# Designing a nanobody against Ycf3

The target is photosystem I assembly protein Ycf3 from Thermosynechococcus vestitus.

Target sequence: MPRSQRNDNFIDKTFTVMADLILKVLPTSSQSKTAFAYYRDGMSAQADGEYAEALENYQAALELEEDPTDRSYILYNIGLIHASNGEHEKALEYYHQALELNPRMPQALNNIAVIYHYLGTQAEEQQRLEEAEQFFDRAADYWKRAIQLAPNNYIEAQNWLKTTGRSNIDVYF

Starting nanobody, numbered sequentially along its chain: EVQLVESGGGLVQAGGSLRLSCAASGFTVSDYAMDWYRQAPGKQRVVVASIVFEWLILYSNSVKGRFTISRDNAKNTVYLQMNSLKPEDTAVYYCAARDRSNLIADEPPYWGQGTQVTVSS

In silico complex, binder last:
Amino acid sequence: MPRSQRNDNFIDKTFTVMADLILKVLPTSSQSKTAFAYYRDGMSAQADGEYAEALENYQAALELEEDPTDRSYILYNIGLIHASNGEHEKALEYYHQALELNPRMPQALNNIAVIYHYLGTQAEEQQRLEEAEQFFDRAADYWKRAIQLAPNNYIEAQNWLKTTGRSNIDVYF
Amino acid sequence: EVQLVESGGGLVQAGGSLRLSCAASGFTVSDYAMDWYRQAPGKQRVVVASIVFEWLILYSNSVKGRFTISRDNAKNTVYLQMNSLKPEDTAVYYCAARDRSNLIADEPPYWGQGTQVTVSS
């Protein structure tokens, strides 16, 4: 079950579940030890629900961290904070920045898909059926990529792909 | 002061092409979601294309594959390239801007004056 930080969190109201695991990094250099201290403090604040403090620490970590993989984890964690606050535009922006640096991050791919699925349901409720279909198609594409990287995860997404006729990975060429 | 000015409309025969431009002033187009709407005679205004980010672009089914939205941030301008035009594409075309946090196209607060596109058979 996903963790909820607010009433009517879209994660809790959807068929699918956003991954909310805070990603951890290990220092790789003496310079990255200073960046890691900020990252560690950011993770601690995020786990405590102190999101403003977490964002300040993550921004400080980003100013010092040079390794693209480590930067991608920081960007992903920032995206989680924005998603928890219902700030979907910002969450998407940070998840995409993380994927630019680390294209093989199934957690970011899944969370993008969850946001697109939510947008699809919202567009559907507003009778914007062409928009809804495009959002659902985008959700499916990102989930297929996440499942390809972690095929034993994302079971709800796999079921959704099957029940909506969008499960065409390798089975349909 | 926020201003959107469309240009590039005109009369074209079916199968032809037009490129609409939307010059923005008073804000930066890359900070906003930018939409093209159209309003055919006697019809409601409907969105046909939206660009929120370079990786989030949406089209209505009626124009998908024929129209392309793009932007040039250096010129603060949004474009709509319209190919394979049909008589049913005849409408006044409007450029619109909305906050990027509104990821689903919703009534934008900022609009241009519109440019007429007429497609003859």
């Amino acid at each position: 079950m996903p963790r909820s930080q607010r009433n009517d969190n879209f994660i809790d109201k959807t068929f699918t579940v956003m991954a909310d695991l805070i990603l951890k990094v290990l220092p790789t250099s003496s310079q990255s030890k200073t960046a890691f201290a900020y990252y560690r403090d950011g993770m601690s604040a995020q786990a405590d629900g102190e999101y403003a403090e977490a964002l300040e620490n993550y921004q400080a970590a980003l100013e010092l961290e040079e390794d693209p993989t480590d930067r991608s984890y920081i960007l992903y964690n920032i995206g989680l904070i924005h998603a928890s606050n219902g700030e979907h535009e910002k969450a998407l922006e940070y998840y995409h920045q993380a994927l630019e640096l680390n294209p093989r991050m199934p957690q970011a791919l899944n969370n993008i898909a969850v946001i697109y699925h939510y947008l699809g349901t919202q567009a559907e409720e507003q009778q914007r059926l062409e928009e809804a279909e495009q959002f659902f198609d985008r959700a499916a594409d990102y989930w297929k990529r996440a499942i390809q990287l972690a095929p034993n995860n994302y079971i709800e997404a796999q079921n959704w792909l099957k029940t909506t006729g969008r499960s065409n990975i390798d089975v349909y060429f | 002061e926020v201003q959107l000015v469309e240009s590039g409309g005109g009369l074209v025969q079916a199968g032809g092409s037009l490129r609409l431009s939307c010059a923005a002033s008073g804000f930066t187009v890359s900070d906003y979601a930018m939409d093209w709407y159209r309003q055919a005679p006697g019809k409601q205004r409907v969105v046909v294309a939206s660009i929120v980010f370079e990786w989030l672009i949406l089209y209505s089914n009626s124009v998908k594959g024929r129209f392309t939205i793009s932007r040039d941030n250096a010129k603060n301008t949004v474009y709509l390239q319209m190919n394979s035009l049909k008589p049913e594409d005849t409408a006044v075309y409007y450029c619109a801007a909305r906050d990027r946090s509104n990821l689903i196209a919703d009534e934008p607060p900022y609009w241009g004056q519109g440019t007429q596109v007429t497609v003859s058979s």

Every structure and effect on binding described here is predicted by computation, not measured.

## Round 1: F53S/I104V

Problem: Binder F53, in CDR2, rests on target E89 and E93, while I104, in CDR3, meets target L119, Q122, A123 and F135. What does shrinking both do?

Solution: The pair is predicted to diminish binding. S53 only grazes E93, and V104 keeps just Q122 and A123. Lost hydrophobic packing may be responsible.

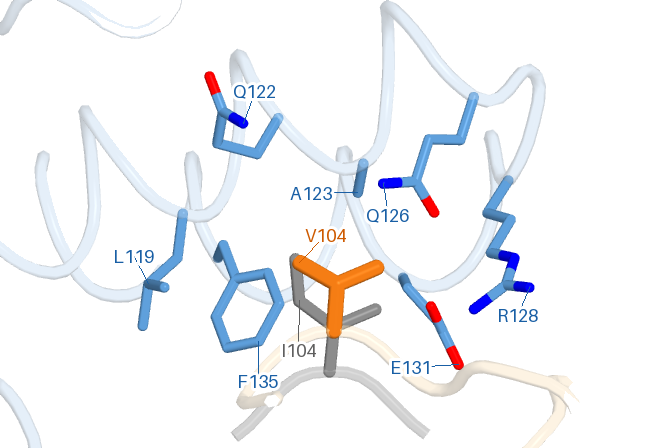
I104V near L119, A123 and F135, with the old side chain gray, the new one orange and target residues blue. The close-ups each come from a single predicted structure, whose polar contacts are dashed; the text counts only contacts that most of the models share.

## Round 2: I104V/A105P

Problem: Binder I104 sits by target L119 and F135, and the backbone of A105 hydrogen-bonds to target R128 and E131. How do valine and proline fare?

Solution: They score far below the starting design, with no reliable placement on the target. Proline lacks a backbone NH and may break a hydrogen bond, although the two effects are not separated.

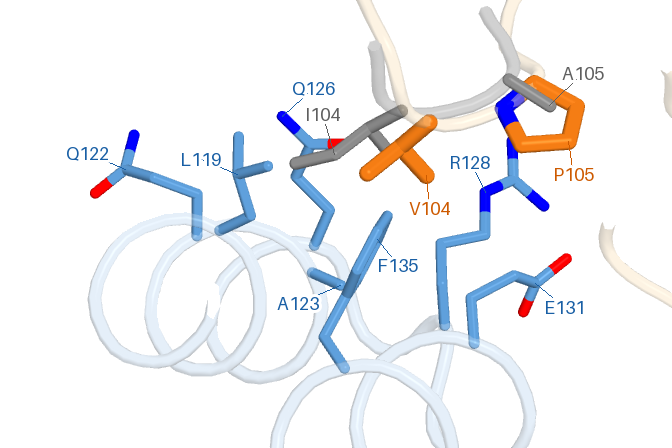
I104V/A105P near target A123, R128 and E131.

## Round 3: W55L

Problem: Binder W55, in CDR2, covers target L92, E93 and H96, its backbone bonding to R138. Can leucine stand in?

Solution: The mutation is predicted to be damaging, with some doubt. L55 retains H96 and the backbone bond but leaves L92 and E93, suggesting that the broad ring covers this helix better.

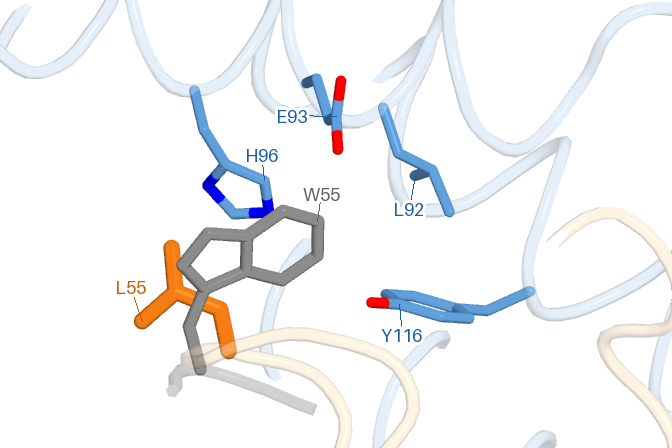
W55L beside target L92, E93 and H96.

## Round 4: A33G/D106G/P109D

Problem: Binder D106 forms a salt bridge with target R128. Neither A33 in CDR1 nor P109 in CDR3 makes lasting contact. What follows from changing all three?

Solution: Together they are predicted to destabilize the complex severely, leaving its geometry uncertain. Adding glycines and removing a proline could loosen the loops, but no single mutation can be blamed.

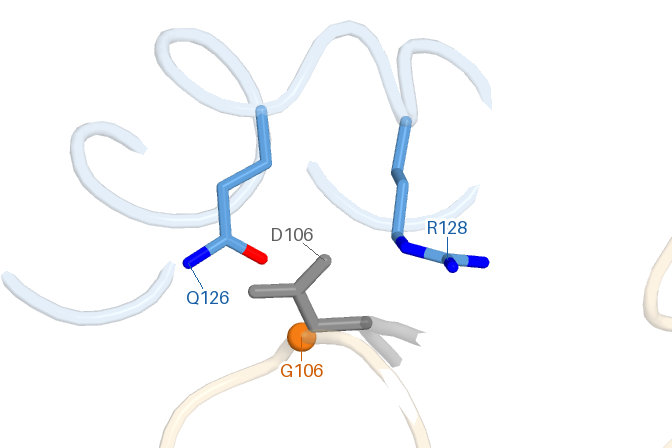
D106G near target Q126 and R128, with the old binder overlaid on the new pose.

## Round 5: R100N

Problem: Binder R100, in CDR3, lies against target E89 and forms a salt bridge with it. What does neutral asparagine change?

Solution: This variant is expected to be a much weaker binder and has no dependable modelled position. Asparagine is shorter and uncharged, so the pairing with E89 is probably an anchor.

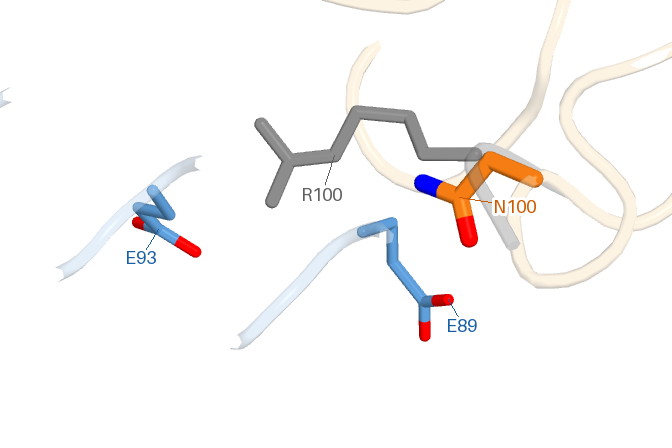
R100N near target E89 and E93.

## Round 6: L58Y/I104H

Problem: Binder L58, in CDR2, touches target Q134 and F135, and I104 also reaches F135. Do polar aromatic rings suit these positions?

Solution: The variant scores below the starting design, and its contacts cannot be assigned confidently. Histidine may be too polar for the patch around target L119 and F135, though tyrosine could also contribute.

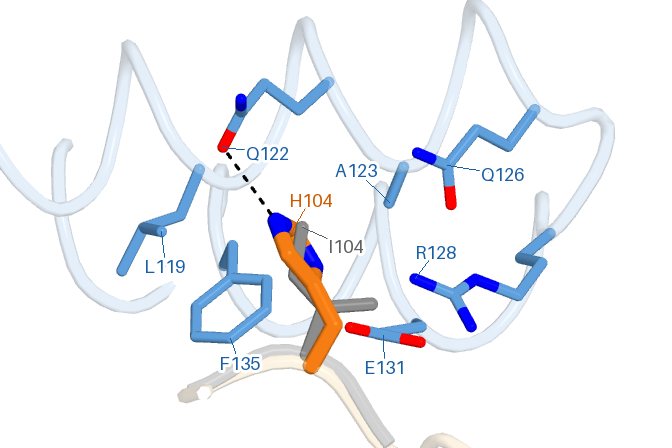
I104H near target L119, A123 and F135.

## Round 7: F53S

Problem: Binder F53 leans on target E89 and E93. What happens when serine replaces it alone?

Solution: The mutation is predicted to be tolerated, scoring about level, and is not retained. S53 makes no steady contact, while binder L56 gains target F135. A phenyl ring against two glutamates apparently contributes little.

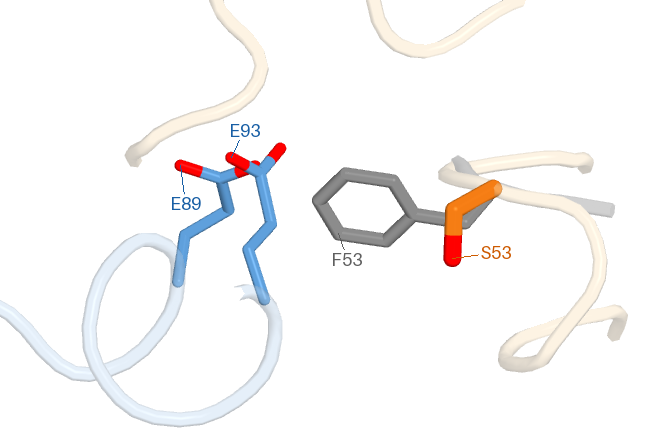
F53S beside target E89 and E93.

## Round 8: F53S/L58F/I104V

Problem: Binder F53 contacts target E89 and E93, while L58 and I104 share target F135. What if position 58 grows as the others shrink?

Solution: The combination is predicted to boost binding and becomes the best design so far. S53 touches target E89, V104 touches A123, and F58 spreads over E130, E131 and Q134. Binder W55 switches its backbone bond from target R138 to Y116, and L56 moves onto E89 and L92. Only L58F separates this from round 1, so phenylalanine makes the difference in this background, perhaps by lying broadly along the helix.

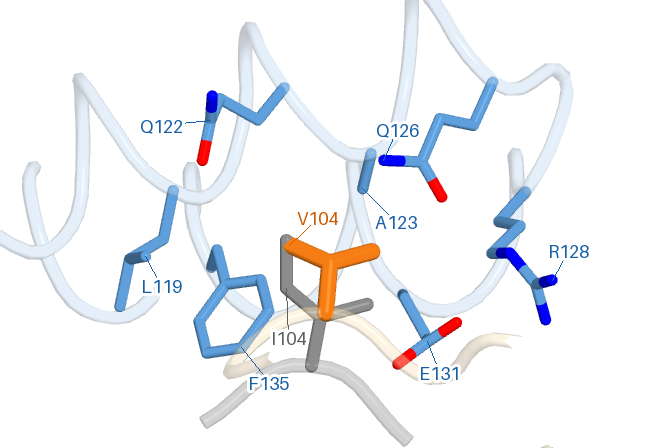
I104V among target L119, Q122, A123 and F135.

## Round 9: L56M/E107K

Problem: Binder L56 now rests on target E89 and L92, and E107, in CDR3, brushes target R128. What do a longer side chain and a reversed charge bring?

Solution: The pair scores below the best design so far. M56 adds target H88 and L119, K107 has no stable partner, and binder D106 loses its salt bridge. Repulsion between K107 and R128, or methionine's flexibility, may outweigh the added packing.

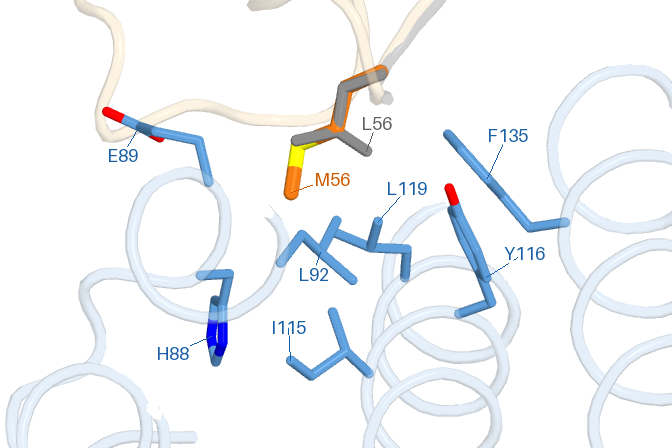
L56M near target H88, E89, L92 and L119.

## Round 10: A105W

Problem: Binder A105 holds target R128 and E131 through backbone hydrogen bonds. How does tryptophan behave here?

Solution: It is predicted to destabilize the complex. W105 lies against target Q126 and R128 but makes neither bond, although binder V104 gains one to R128. The bulky ring probably displaces the backbone.

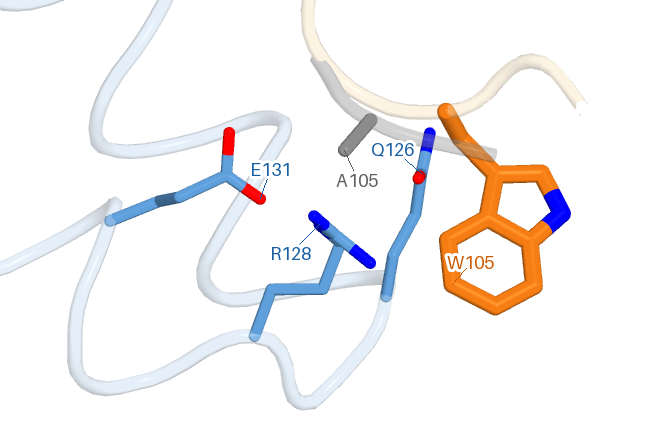
A105W beside target Q126, R128 and E131.

## Round 11: W55H/D106Y

Problem: Binder W55 spans target L92, E93 and H96, and D106 pairs with target R128. What do histidine and tyrosine offer?

Solution: The result is expected to be a weaker binder. H55 keeps H96 and the backbone bond to target Y116 but loses L92 and E93. Y106 trades the salt bridge for contact with target Q126. Reduced coverage at 55 would echo round 3, though either mutation could be responsible.

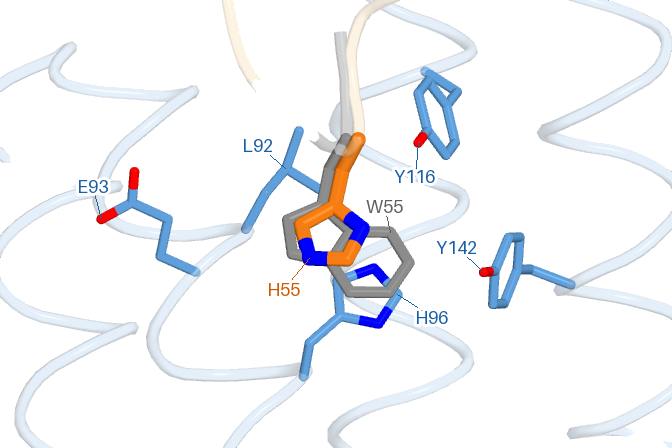
W55H near target L92, E93, H96 and Y116.

## Round 12: D106G

Problem: Binder D106 still forms its salt bridge with target R128. What if only this side chain is removed?

Solution: The change is predicted to be advantageous and is carried forward. G106 merely skims R128, so contacts do not explain the gain. Glycine may let CDR3 relax, in which case round 4 could reflect its other mutations or its different background.

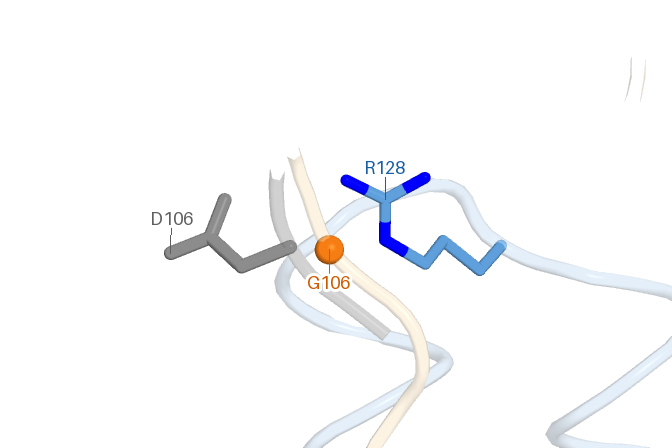
D106G beside target R128.

## Round 13: A105V/E107D

Problem: Binder A105 bonds through its backbone to target R128 and E131, and E107 lightly touches R128. What comes of enlarging one and shortening the other?

Solution: The pair is predicted to stabilize the complex and is kept. V105 nestles against R128 and E131, preserving the bond to E131, while D107 makes no regular contact. Valine's compact packing is a plausible cause, but neither mutation is tested alone.

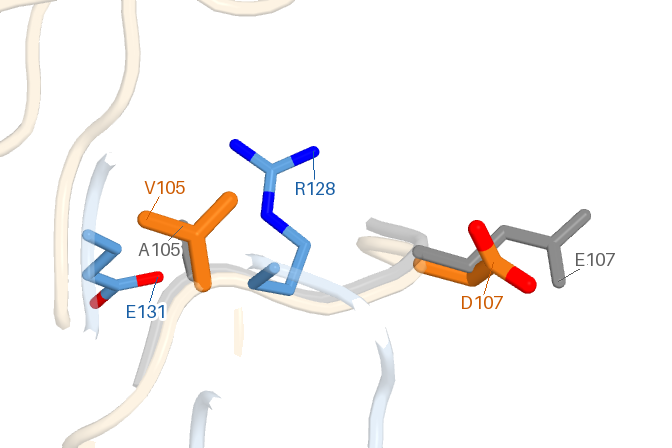
A105V/E107D near target R128 and E131.

## Round 14: L56I

Problem: Binder L56 now contacts target E89, L92 and F135. Does moving its branch point matter?

Solution: Isoleucine scores above leucine, giving a new best design so far. I56 keeps those partners and adds target L119, while binder W55 regains L92. Its shape seems to fit this largely hydrophobic patch more closely.

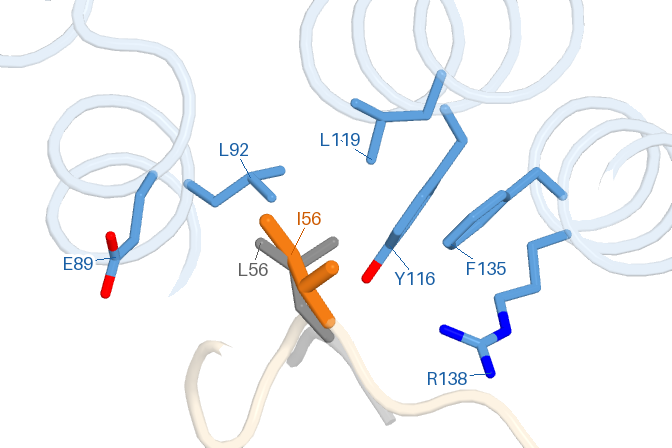
L56I among target E89, L92, L119 and F135.

## Round 15: V105P

Problem: Binder V105 presses against target R128 and E131, with a backbone bond to E131. What does proline do on its own?

Solution: It is predicted to diminish binding sharply. P105 touches E131 and bonds to R128, but the bond to E131 disappears. Proline's missing NH and rigid ring are likely causes, consistent with round 2.

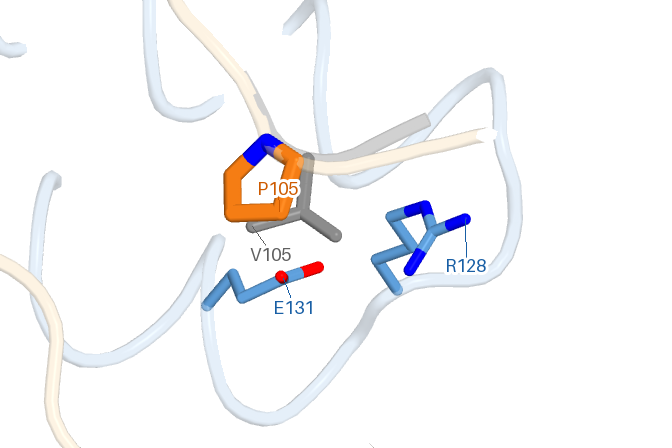
V105P beside target R128 and E131.

## Round 16: W55N/L103I

Problem: Binder W55 covers target L92, E93 and H96, while L103, in CDR3, meets target H88 and L119. How do asparagine and isoleucine compare?

Solution: Together they are predicted to be damaging. N55 loses E93 but gains a hydrogen bond to H96 and a backbone bond to target R138, and I103 keeps leucine's partners. The new bonds may not repay the lost ring, though L103I could share responsibility.

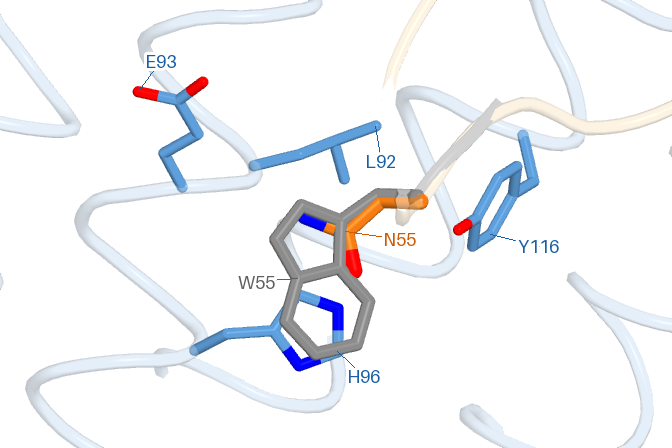
W55N near target L92, E93, H96 and Y116.

## Round 17: L103F

Problem: Binder L103 sits against target H88 and L119. What does an aromatic ring do there?

Solution: Phenylalanine scores below leucine. F103 adds target E89, but binder I56 loses E89 and binder V104 loses L119. The ring may crowd its neighbours.

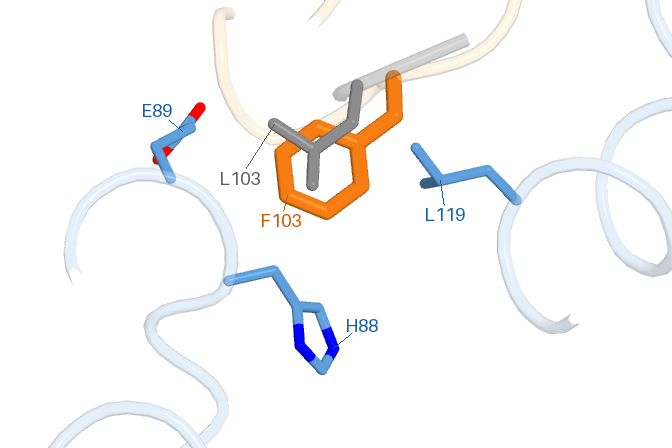
L103F beside target H88, E89 and L119.

## Round 18: I56L/F58L/V104I

Problem: Binder I56 and V104 share target L119, and F58 lies along target E130, E131 and Q134. What happens when all three revert to their starting residues?

Solution: The reversion is predicted to diminish binding and is dropped. L58 and I104 reach target F135, but L56 leaves E89, L92 and L119. Binder W55 loses its bond to target Y116, and framework N61 loses hydrogen bonds to E130 and Q134. The three positions may jointly determine how the nanobody sits.

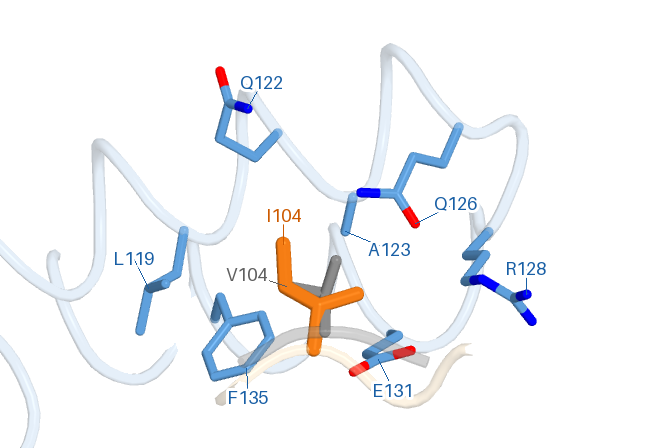
V104I near target L119, A123, E131 and F135.

## What Ycf3 wants from a binder

The best design overall carries F53S/L56I/L58F/I104V/A105V/D106G/E107D. It scores far above the start and has a confidently predicted interface.

Its sequence: EVQLVESGGGLVQAGGSLRLSCAASGFTVSDYAMDWYRQAPGKQRVVVASIVSEWIIFYSNSVKGRFTISRDNAKNTVYLQMNSLKPEDTAVYYCAARDRSNLVVGDPPYWGQGTQVTVSS

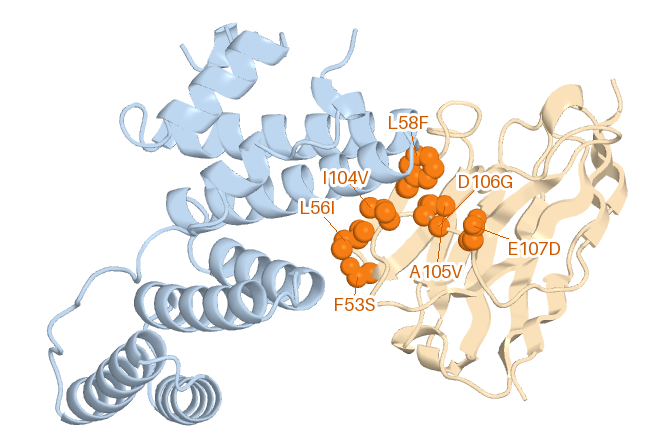
The whole complex, with the target pale blue, the binder pale orange and side chains that differ from the start as orange spheres.

The predictions favor an interface carried by CDR2 and CDR3. In CDR2, they favor tryptophan at 55 over target L92, E93 and H96, isoleucine at 56 against L92, L119 and F135, and phenylalanine at 58 along E130, E131 and Q134. Binder I57, Y59 and N61 add backbone bonds to target R138, Q134 and E130, respectively. Position 53 can be small.

In CDR3, they favor arginine at 100 opposite target E89, leucine at 103 against H88 and L119, and compact aliphatic residues at 104 and 105, preserving the backbone bond to target E131. At 106, glycine is preferred to the salt-bridging aspartate.

They disfavor proline or tryptophan at 105, phenylalanine at 103, asparagine at 100 and, less certainly, smaller residues at 55. An added contact appears most useful when neighbouring residues keep theirs.